# Minibinder design against Phytophthora NPP1-type necrosis inducing-like protein

The target is the necrosis inducing-like protein, NPP1 type, from Phytophthora.

Target sequence: MNFRVLLVKFKPQLHLKEGCHPYPAVQEDGSVSGGLKWAGKQGGDCKGSKLGSQVYARSTWFGDVWAIMYAWYFPKGREAVSMHPYARFFGHRHNWEYAIVWIDNPALDDPAILGVSMSAATSYSKRAPPMAKYLDGDSLKVEYYSNAVVASTALRLTKTKGEFQDLVTWDQLPDAARNALIDTDWDTTLFNTAGAKFPLKDGVFNETLAKAYPL

Starting binder: NLLDNLDPEDPDVQEQVKFTVKSIRKVAKNPDSIFNLMLEKTLKKFEKLLKKFGVSEKQLKKFMPPFKDFLVKQFKAAKKQFKEEEKEEKE

Co-folded model of the target and the binder:
């Protein structure tokens, strides 16, 4: 089985309700995004990169199921959900959000989605199985939005079609780029509740799968 | 805007942001009885921060009522959304 083909098959659509568009986090030579200061407009200066946009993916067996994590990088995030002038003060540089698609067996002719998980700051949104209205074929429809409960941006399921980003798999990253993602401190906030951790890093990846497991 | 005088990356400012976010989350998940307590604590803490940064009493009187209104709206939005998410988890 070619696992890249599987990761393309299950790649989610991302609908952007508020805030930044997703950006490249790293270049082939290991240069990393500096991010943006979060003051000002929530989506200011981050409505698309000339370098395109990517979704970063890593997959593994987790017990008897195959887990695929899809992670998006945004140059900044916001902790507040309003257009109020004071809301622009509550945010952080760098924002990582992710969705996890849990499938039964990658070796089957038609692997099935058993469940899905999505980032919500220090918590998770889980469904097992996701309802058909949240799928477009094999692609989960997820939405990037401001969540008032966690006072942060988050992902959730949506009926609204989104867009695909270019897939970059963990194994295909050049060593310089992978090492830069691992070595960079993406958590620049004074509170780790903002979801700033890089989720594909060894340790973090396995811990996140265990906590986000929906089955 | 009064907030233009504050560096969002200043550690004391970041601590206030942290406290405010935690207050919103606590109010969302707890009985209505803590709403006013968390509101007053958050307002008092932010007022102390602004005084530490040299904001005058005249400026505070202009700034704090709109900031209170902002917090009340955030608290109410968080409570409403938490109830909606509880309903959706049953599905």
């Amino acid at each position: 089985m070619n696992f890249r083909v599987l990761l393309v098959k299950f790649k989610p659509q991302l609908h952007l309700k508020e805030g930044c568009h997703p950006y490249p986090a790293v270049q082939e030579d290991g240069s990393v995004s500096g991010g943006l200061k979060w003051a000002g407009k929530q989506g200011g200066d981050c409505k698309g990169s000339k370098l395109g946009s990517q979704v970063y993916a890593r997959s593994t067996w987790f017990g008897d199921v195959w887990a695929i994590m899809y992670a998006w990088y945004f140059p900044k995030g916001r902790e507040a959900v309003s257009m109020h002038p004071y809301a622009r003060f509550f945010g952080h540089r760098h924002n990582w959000e992710y969705a996890i698609v849990w499938i039964d067996n990658p070796a089957l002719d038609d692997p099935a989605i058993l469940g899905v998980s999505m980032s919500a700051a220090t918590s998770y949104s889980k469904r097992a199985p996701p309802m058909a209205k949240y799928l477009d074929g094999d692609s989960l429809k997820v939405e990037y939005y401001s969540n008032a409960v966690v006072a942060s941006t988050a992902l959730r399921l949506t009926k609204t079609k989104g867009e695909f980003q270019d897939l970059v798999t963990w194994d295909q990253l050049p060593d310089a780029a992978r090492n830069a993602l691992i070595d960079t401190d993406w958590d620049t906030t004074l509170f780790n509740t903002a979801g700033a951790k890089f989720p594909l890093k060894d340790g973090v990846f396995n811990e996140t799968l265990a906590k986000a497991y929906p089955l | 805007n009064l907030l233009d005088n504050l560096d969002p990356e200043d550690p004391d400012v970041q601590e206030q942001v942290k406290f405010t976010v935690k207050s919103i989350r606590k109010v969302a998940k707890n009985p209505d009885s803590i709403f006013n307590l968390m509101l007053e604590k958050t307002l008092k803490k932010f007022e102390k921060l602004l005084k530490k940064f040299g904001v005058s009493e005249k400026q505070l009187k202009k700034f704090m009522p709109p900031f209170k209104d902002f917090l009340v709206k955030q608290f109410k939005a968080a409570k409403k959304q938490f109830k909606e998410e509880e309903k959706e988890e049953k599905e």

All structures and effects on binding described here come from computed models of the complex, not from measurements.

## Target Tyr86 and the loop around Leu190

The first mutant carries Pro66→Lys in binder helix 3, where the proline rests against target Tyr86. The replacement is predicted not to move binding. Lys66 rests on the same ring, so its aliphatic stem probably stands in for the proline. The starting design remains the baseline.

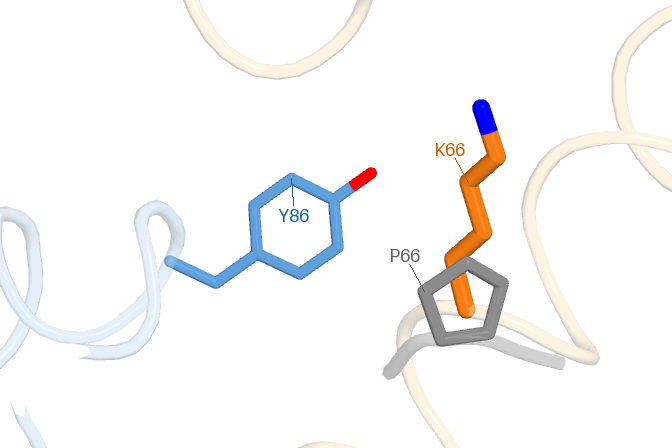
Pro66→Lys beside target Tyr86, with the old side chain in gray, the new one in orange and the target in blue. These views use one predicted model apiece and draw its polar contacts as dashes; the description keeps to bonds found in a majority of the models.

Glu15→Tyr changes a helix 1 residue that only grazes target Leu190. The expectation is that it leaves binding about unchanged. Tyr15 finds no lasting partner, which suggests that the ring has little to pack against here. It is not kept.

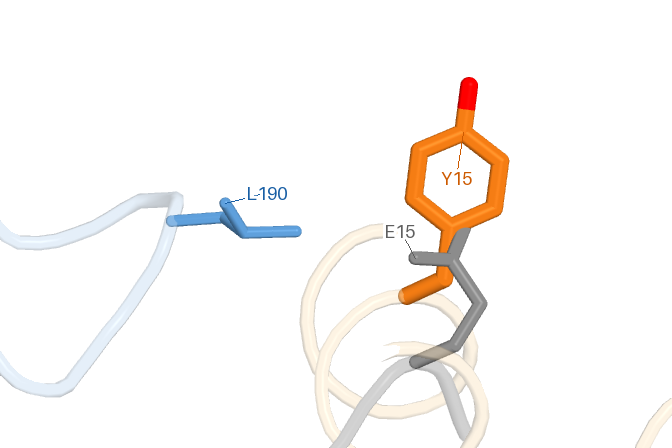
Glu15→Tyr near target Leu190.

The next mutant pairs Gln14→Asn in helix 1 with Phe63→Glu in helix 3. Gln14 lies against target Trp38 and Leu190, and Phe63 against target Tyr86. The modelled grip tightens, and both replacements enter the baseline. Asn14 shifts to target Thr189, Glu63 has no stable contact, and binder Pro66 leaves target Tyr86. These contacts do not explain the gain, and neither replacement can be credited alone.

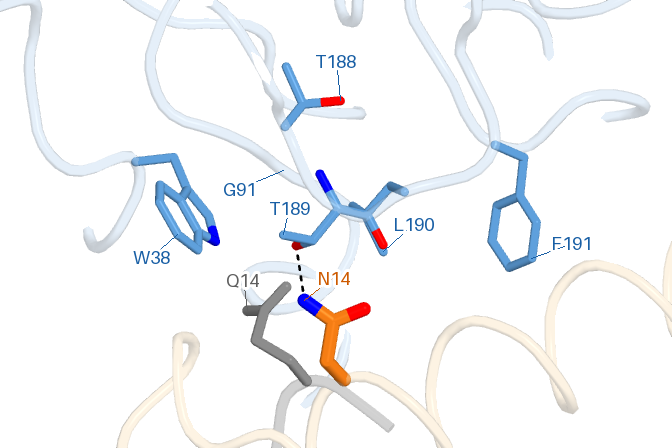
Gln14→Asn among target Trp38, Thr189, Leu190 and Phe191.

## Target Phe89, Val81 and the Asn147–Val150 stretch

Leu6→Tyr alters the binder's N-terminal loop, where the leucine sits on target Phe89. The replacement is predicted to impair binding and is dropped. Tyr6 does not settle on the target, although binder Asn14 picks up target Leu190. The larger, more polar ring probably fits poorly where the leucine sat.

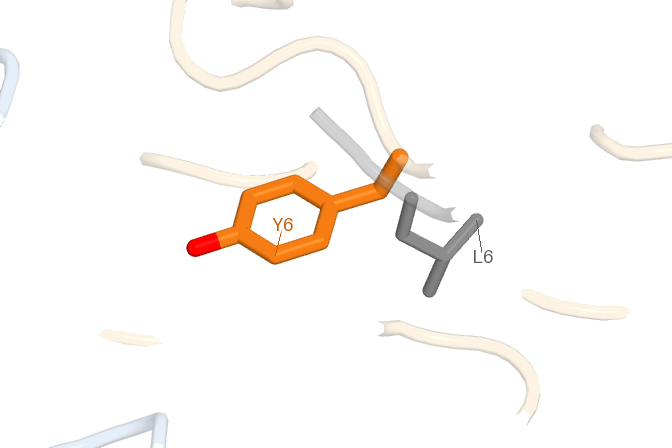
Leu6→Tyr, with the old binder superimposed on the new pose.

Arg25→Ile in helix 1 comes with Gln74→Trp in helix 3. Arg25 packs against target Val150 and hydrogen-bonds to its backbone, while Gln74 touches target Val81. The pair is expected to weaken binding, so the baseline stands. The mutant cannot be placed reliably on the target. Losing the arginine's hydrogen bond or crowding by tryptophan could each be responsible.

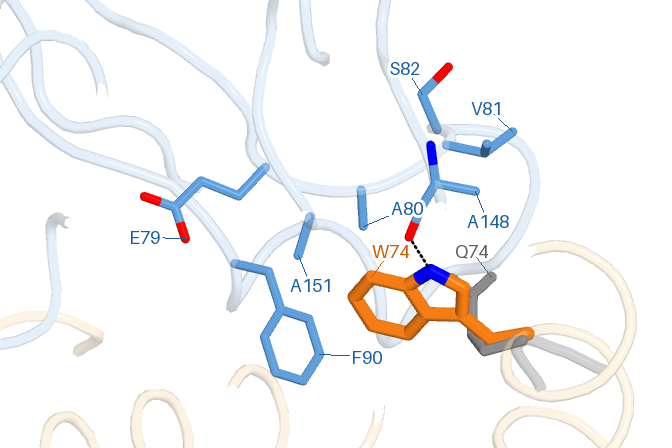
Gln74→Trp with nearby target residues, including Val81, Ser82, Phe90 and Ala148.

## Along binder helix 3

Pro66→Ser and Glu85→Met lie far apart on helix 3. Pro66 now just brushes target His84, and Glu85 hydrogen-bonds to target Asn147. The predicted grip tightens, and both are carried forward. Ser66 makes a backbone hydrogen bond with target His84, while Met85 trades the polar contact for packing on target Val149. Either the new bond or the nonpolar cover may account for the gain.

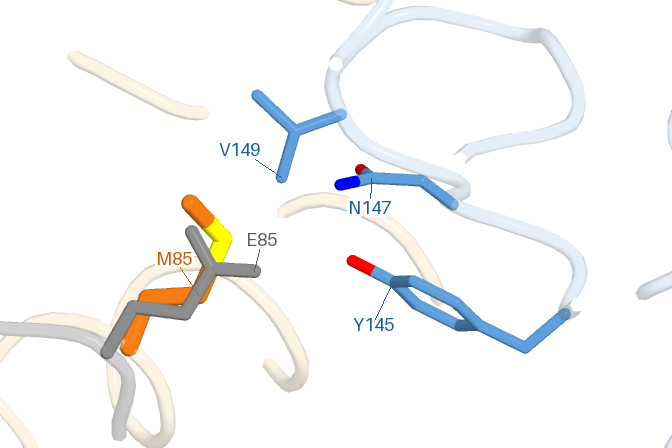
Glu85→Met beside target Tyr145, Asn147 and Val149.

Phe67→Lys and Phe82→Asn replace rings that lie on target Tyr86 and Val149, respectively. Together they are predicted to impair binding severely, and neither is kept. No dependable model of the complex emerges. Polar side chains are probably poor substitutes on these hydrophobic surfaces, though the share of each is unknown.

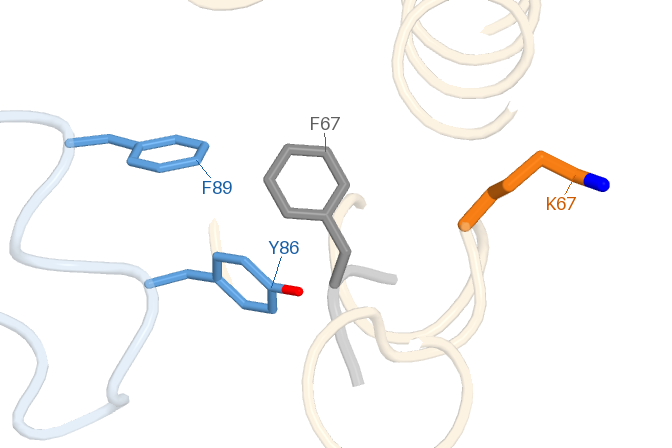
Phe67→Lys near target Tyr86 and Phe89, with the mutant superimposed on the earlier design's pose.

Glu63→Met replaces a glutamate that, in the current baseline, hydrogen-bonds to target Tyr86. The models suggest that it weakens binding, so Glu63 stays. Met63 has a backbone hydrogen bond to that tyrosine, and binder Leu3 and Pro8 gain contacts with target Phe89 and Ala39. These apparently do not make up for the loss of a polar side chain.

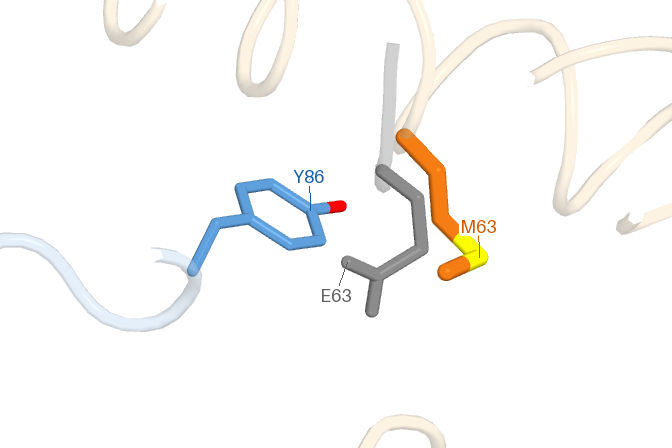
Glu63→Met beside target Tyr86.

## Target Phe90 and Ala151

Val21→Ala and Ile24→Arg both fall in helix 1. Val21 nestles among target Phe90, Ala151 and Phe191, and Ile24 also touches target Phe90. The computed grip loosens sharply, and the pair is discarded. The mutant has no trustworthy bound position. Alanine may leave a cavity, and arginine may push a charge into a nonpolar patch.

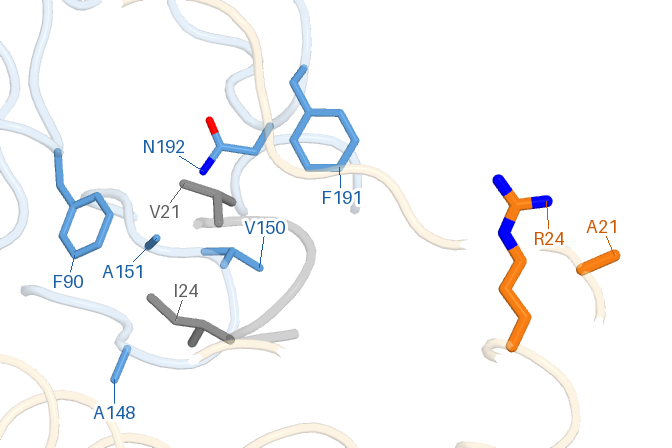
Val21→Ala and Ile24→Arg near target Phe90, Ala151 and Phe191, with the mutant superimposed on the earlier design's pose.

Val21→Ile changes the same valine, this time alongside Glu63→Gln at the hydrogen bond to target Tyr86. The pair makes little difference to predicted binding and is not adopted. Ile21 keeps target Phe90 and Ala151 but not Phe191, Gln63 keeps the hydrogen bond, and binder Pro8 gains target Phe89. Unless the two effects cancel, position 21 tolerates an extra carbon and position 63 does not need its charge.

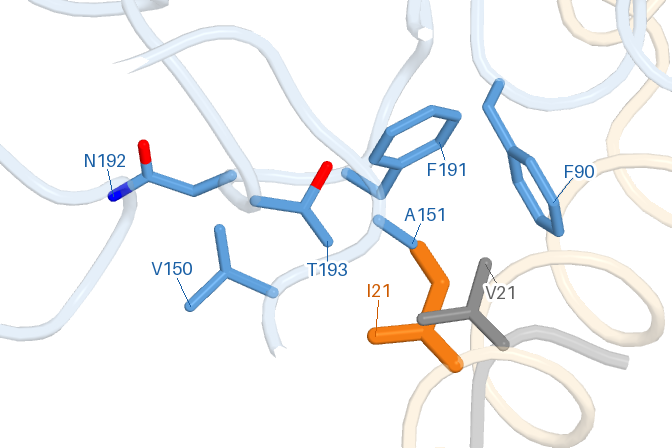
Val21→Ile among target Phe90, Ala151 and Phe191.

## Target Ser82, Thr189 and Arg88

Lys73→Leu changes a helix 3 residue with no persistent target contact. It is expected to strengthen binding and joins the baseline. Leu73 only skims target Ser82, which hardly explains the gain. An uncharged, helix-friendly side chain may simply sit better beside this loop.

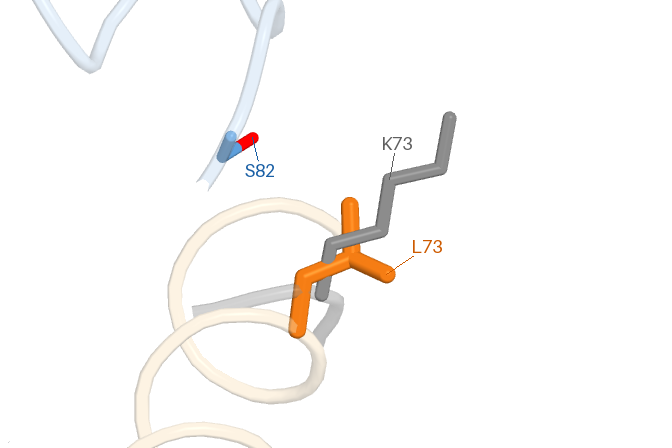
Lys73→Leu near target Ser82.

Asn5→Lys in the N-terminal loop accompanies Asn14→Gln, which restores the starting residue. Asn5 has no regular partner, while Asn14 by now lies on target Leu190 and Phe191. The modelled grip tightens, and both are kept. Lys5 also lacks a partner, and Gln14 packs on target Thr189 and Leu190. In helix 3, Leu73 settles onto target Ser82 and His84, and Gln74 hydrogen-bonds to target Ser82. A small reseating of the binder may underlie the gain, with either replacement as its cause.

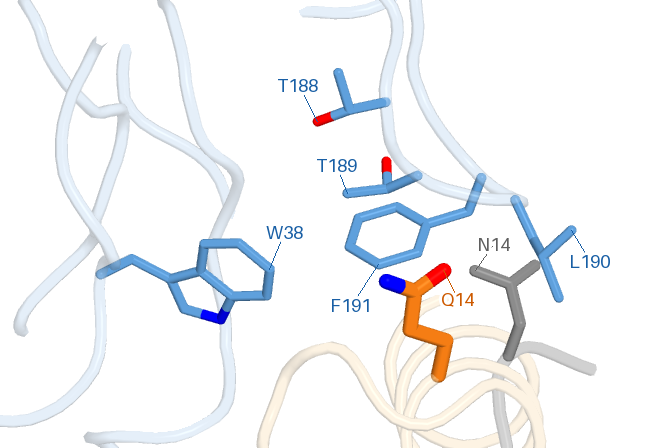
Asn14→Gln among target Trp38, Thr189, Leu190 and Phe191.

Asp4→Leu replaces a loop residue in marginal contact with target Arg88. It is predicted to impair binding, so Asp4 stays. Leu4 does not engage the target, and packing shifts elsewhere: binder Val17 and Val21 lose target Phe89 and Phe90, respectively, while binder Phe67 gains target Phe90. The aspartate's negative charge may help orient the loop near the arginine.

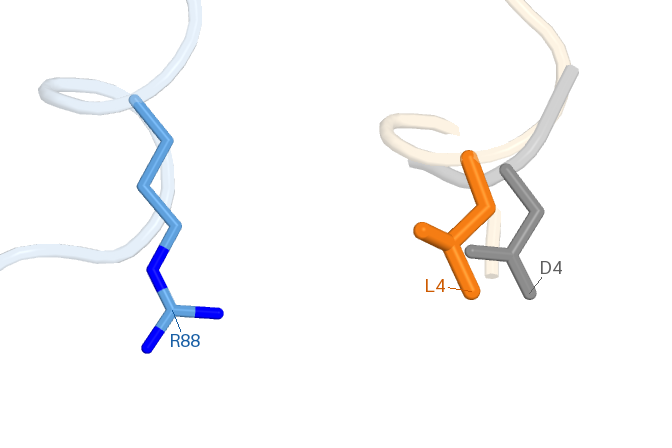
Asp4→Leu near target Arg88.

## The target loop from His84 to Phe90

Val17→Thr in helix 1 is combined with Phe67→Leu in helix 3. Val17 contacts target Phe89 and Phe90, and Phe67 contacts target Tyr86. The expectation is much weaker binding, and the baseline is unchanged. Thr17 touches target Phe89 and Phe191, and Leu67 still reaches target Tyr86. However, binder Leu6 leaves target Phe89, and binder Glu9 loses both target Trp38 and its salt bridge to target Arg93. A hydroxyl among aromatic rings, a smaller residue at 67, or both may unsettle the N-terminal loop.

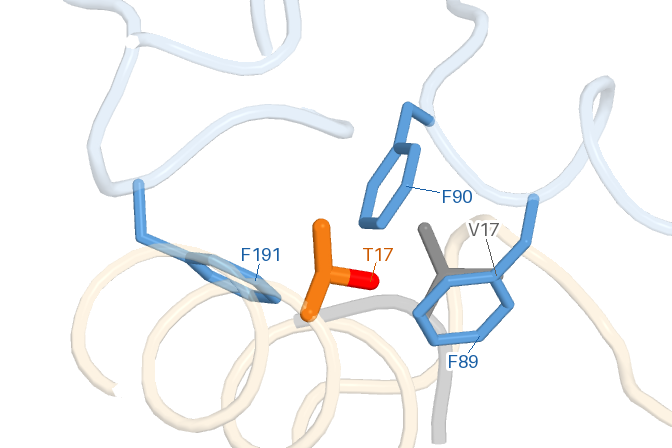
Val17→Thr among target Phe89, Phe90 and Phe191.

Ser66→Pro and Ala78→Val both alter helix 3. Ser66 now has backbone and side-chain hydrogen bonds with target His84, and Ala78 sits against target Ala148. The predicted grip loosens greatly, and neither is retained. Pro66 keeps only the backbone bond. Val78 still meets target Ala148, but binder Val21, Leu73 and Phe82 lose target Ala151, Ser82 and Val149, respectively. The missing hydroxyl may matter, or the bulkier valine may lever the helix away.

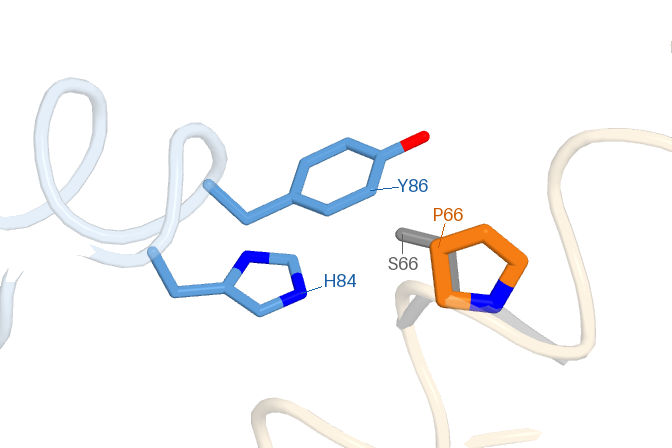
Ser66→Pro beside target His84 and Tyr86.

Glu15→Tyr returns, now with Asp69→Thr in helix 3. Neither acidic residue has a steady hold on the target. The pair is predicted to impair binding heavily and is set aside. Tyr15 again finds no partner, and Thr69 only brushes target His84. Binder Pro8 moves from target Trp38 to Leu190, while binder Leu6 and Glu9 lose target Phe89 and Trp38. Tyr15 alone is about neutral in the starting design, so Thr69 or the combination is suspect, but the local contacts do not explain the loss.

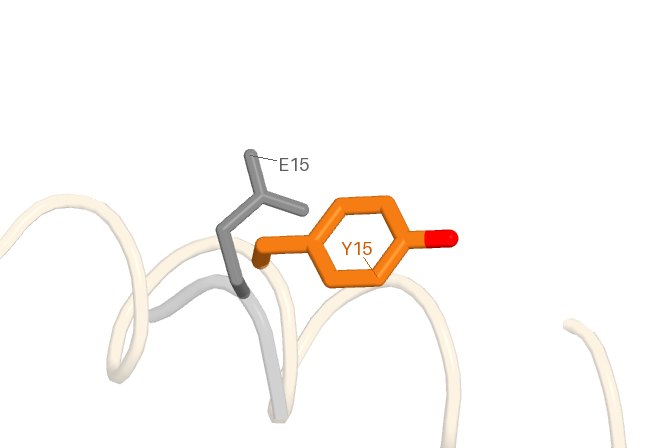
Glu15→Tyr, with the old binder superimposed on the new pose.

## The whole interface

The best design is the baseline reached with Asn5→Lys and Asn14→Gln. It differs from the start by Asn5→Lys, Phe63→Glu, Pro66→Ser, Lys73→Leu and Glu85→Met. Its predicted binding is far better, and its interface is modelled with confidence.

Final binder: NLLDKLDPEDPDVQEQVKFTVKSIRKVAKNPDSIFNLMLEKTLKKFEKLLKKFGVSEKQLKKEMPSFKDFLVLQFKAAKKQFKEMEKEEKE

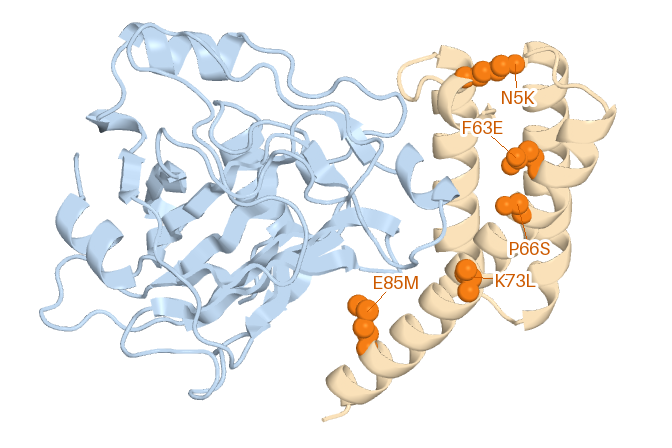
The final complex, with the target in pale blue, the binder in pale orange and side chains that differ from the start as orange spheres.

The predictions favor a hydrophobic binder face over target Tyr86, Phe89 and Phe90. Binder Leu3, Leu6, Val17 and Val21 supply aliphatic packing, and Phe67 and Phe70 supply rings. A second nonpolar patch, target Ala148 to Ala151, takes binder Ile24, a small Ala78, Phe82 and Met85.

Around these patches, the models favor hydrogen-bonding side chains: Glu or Gln at binder position 63 for target Tyr86, Ser66 for target His84, Gln74 for target Ser82, and Arg25 for the backbone of target Val150. They prefer leucine to lysine at binder position 73. In the binder's N-terminal loop they favor keeping Asp4 near target Arg88, and Glu9 against target Trp38 and Arg93.

The predictions disfavor tyrosine at binder position 6, leucine at 4 and methionine at 63. On the less direct evidence of paired replacements, they also argue against polar or charged residues at 17, 24, 67 and 82, smaller side chains at 21 and 67, and added bulk at 74 and 78.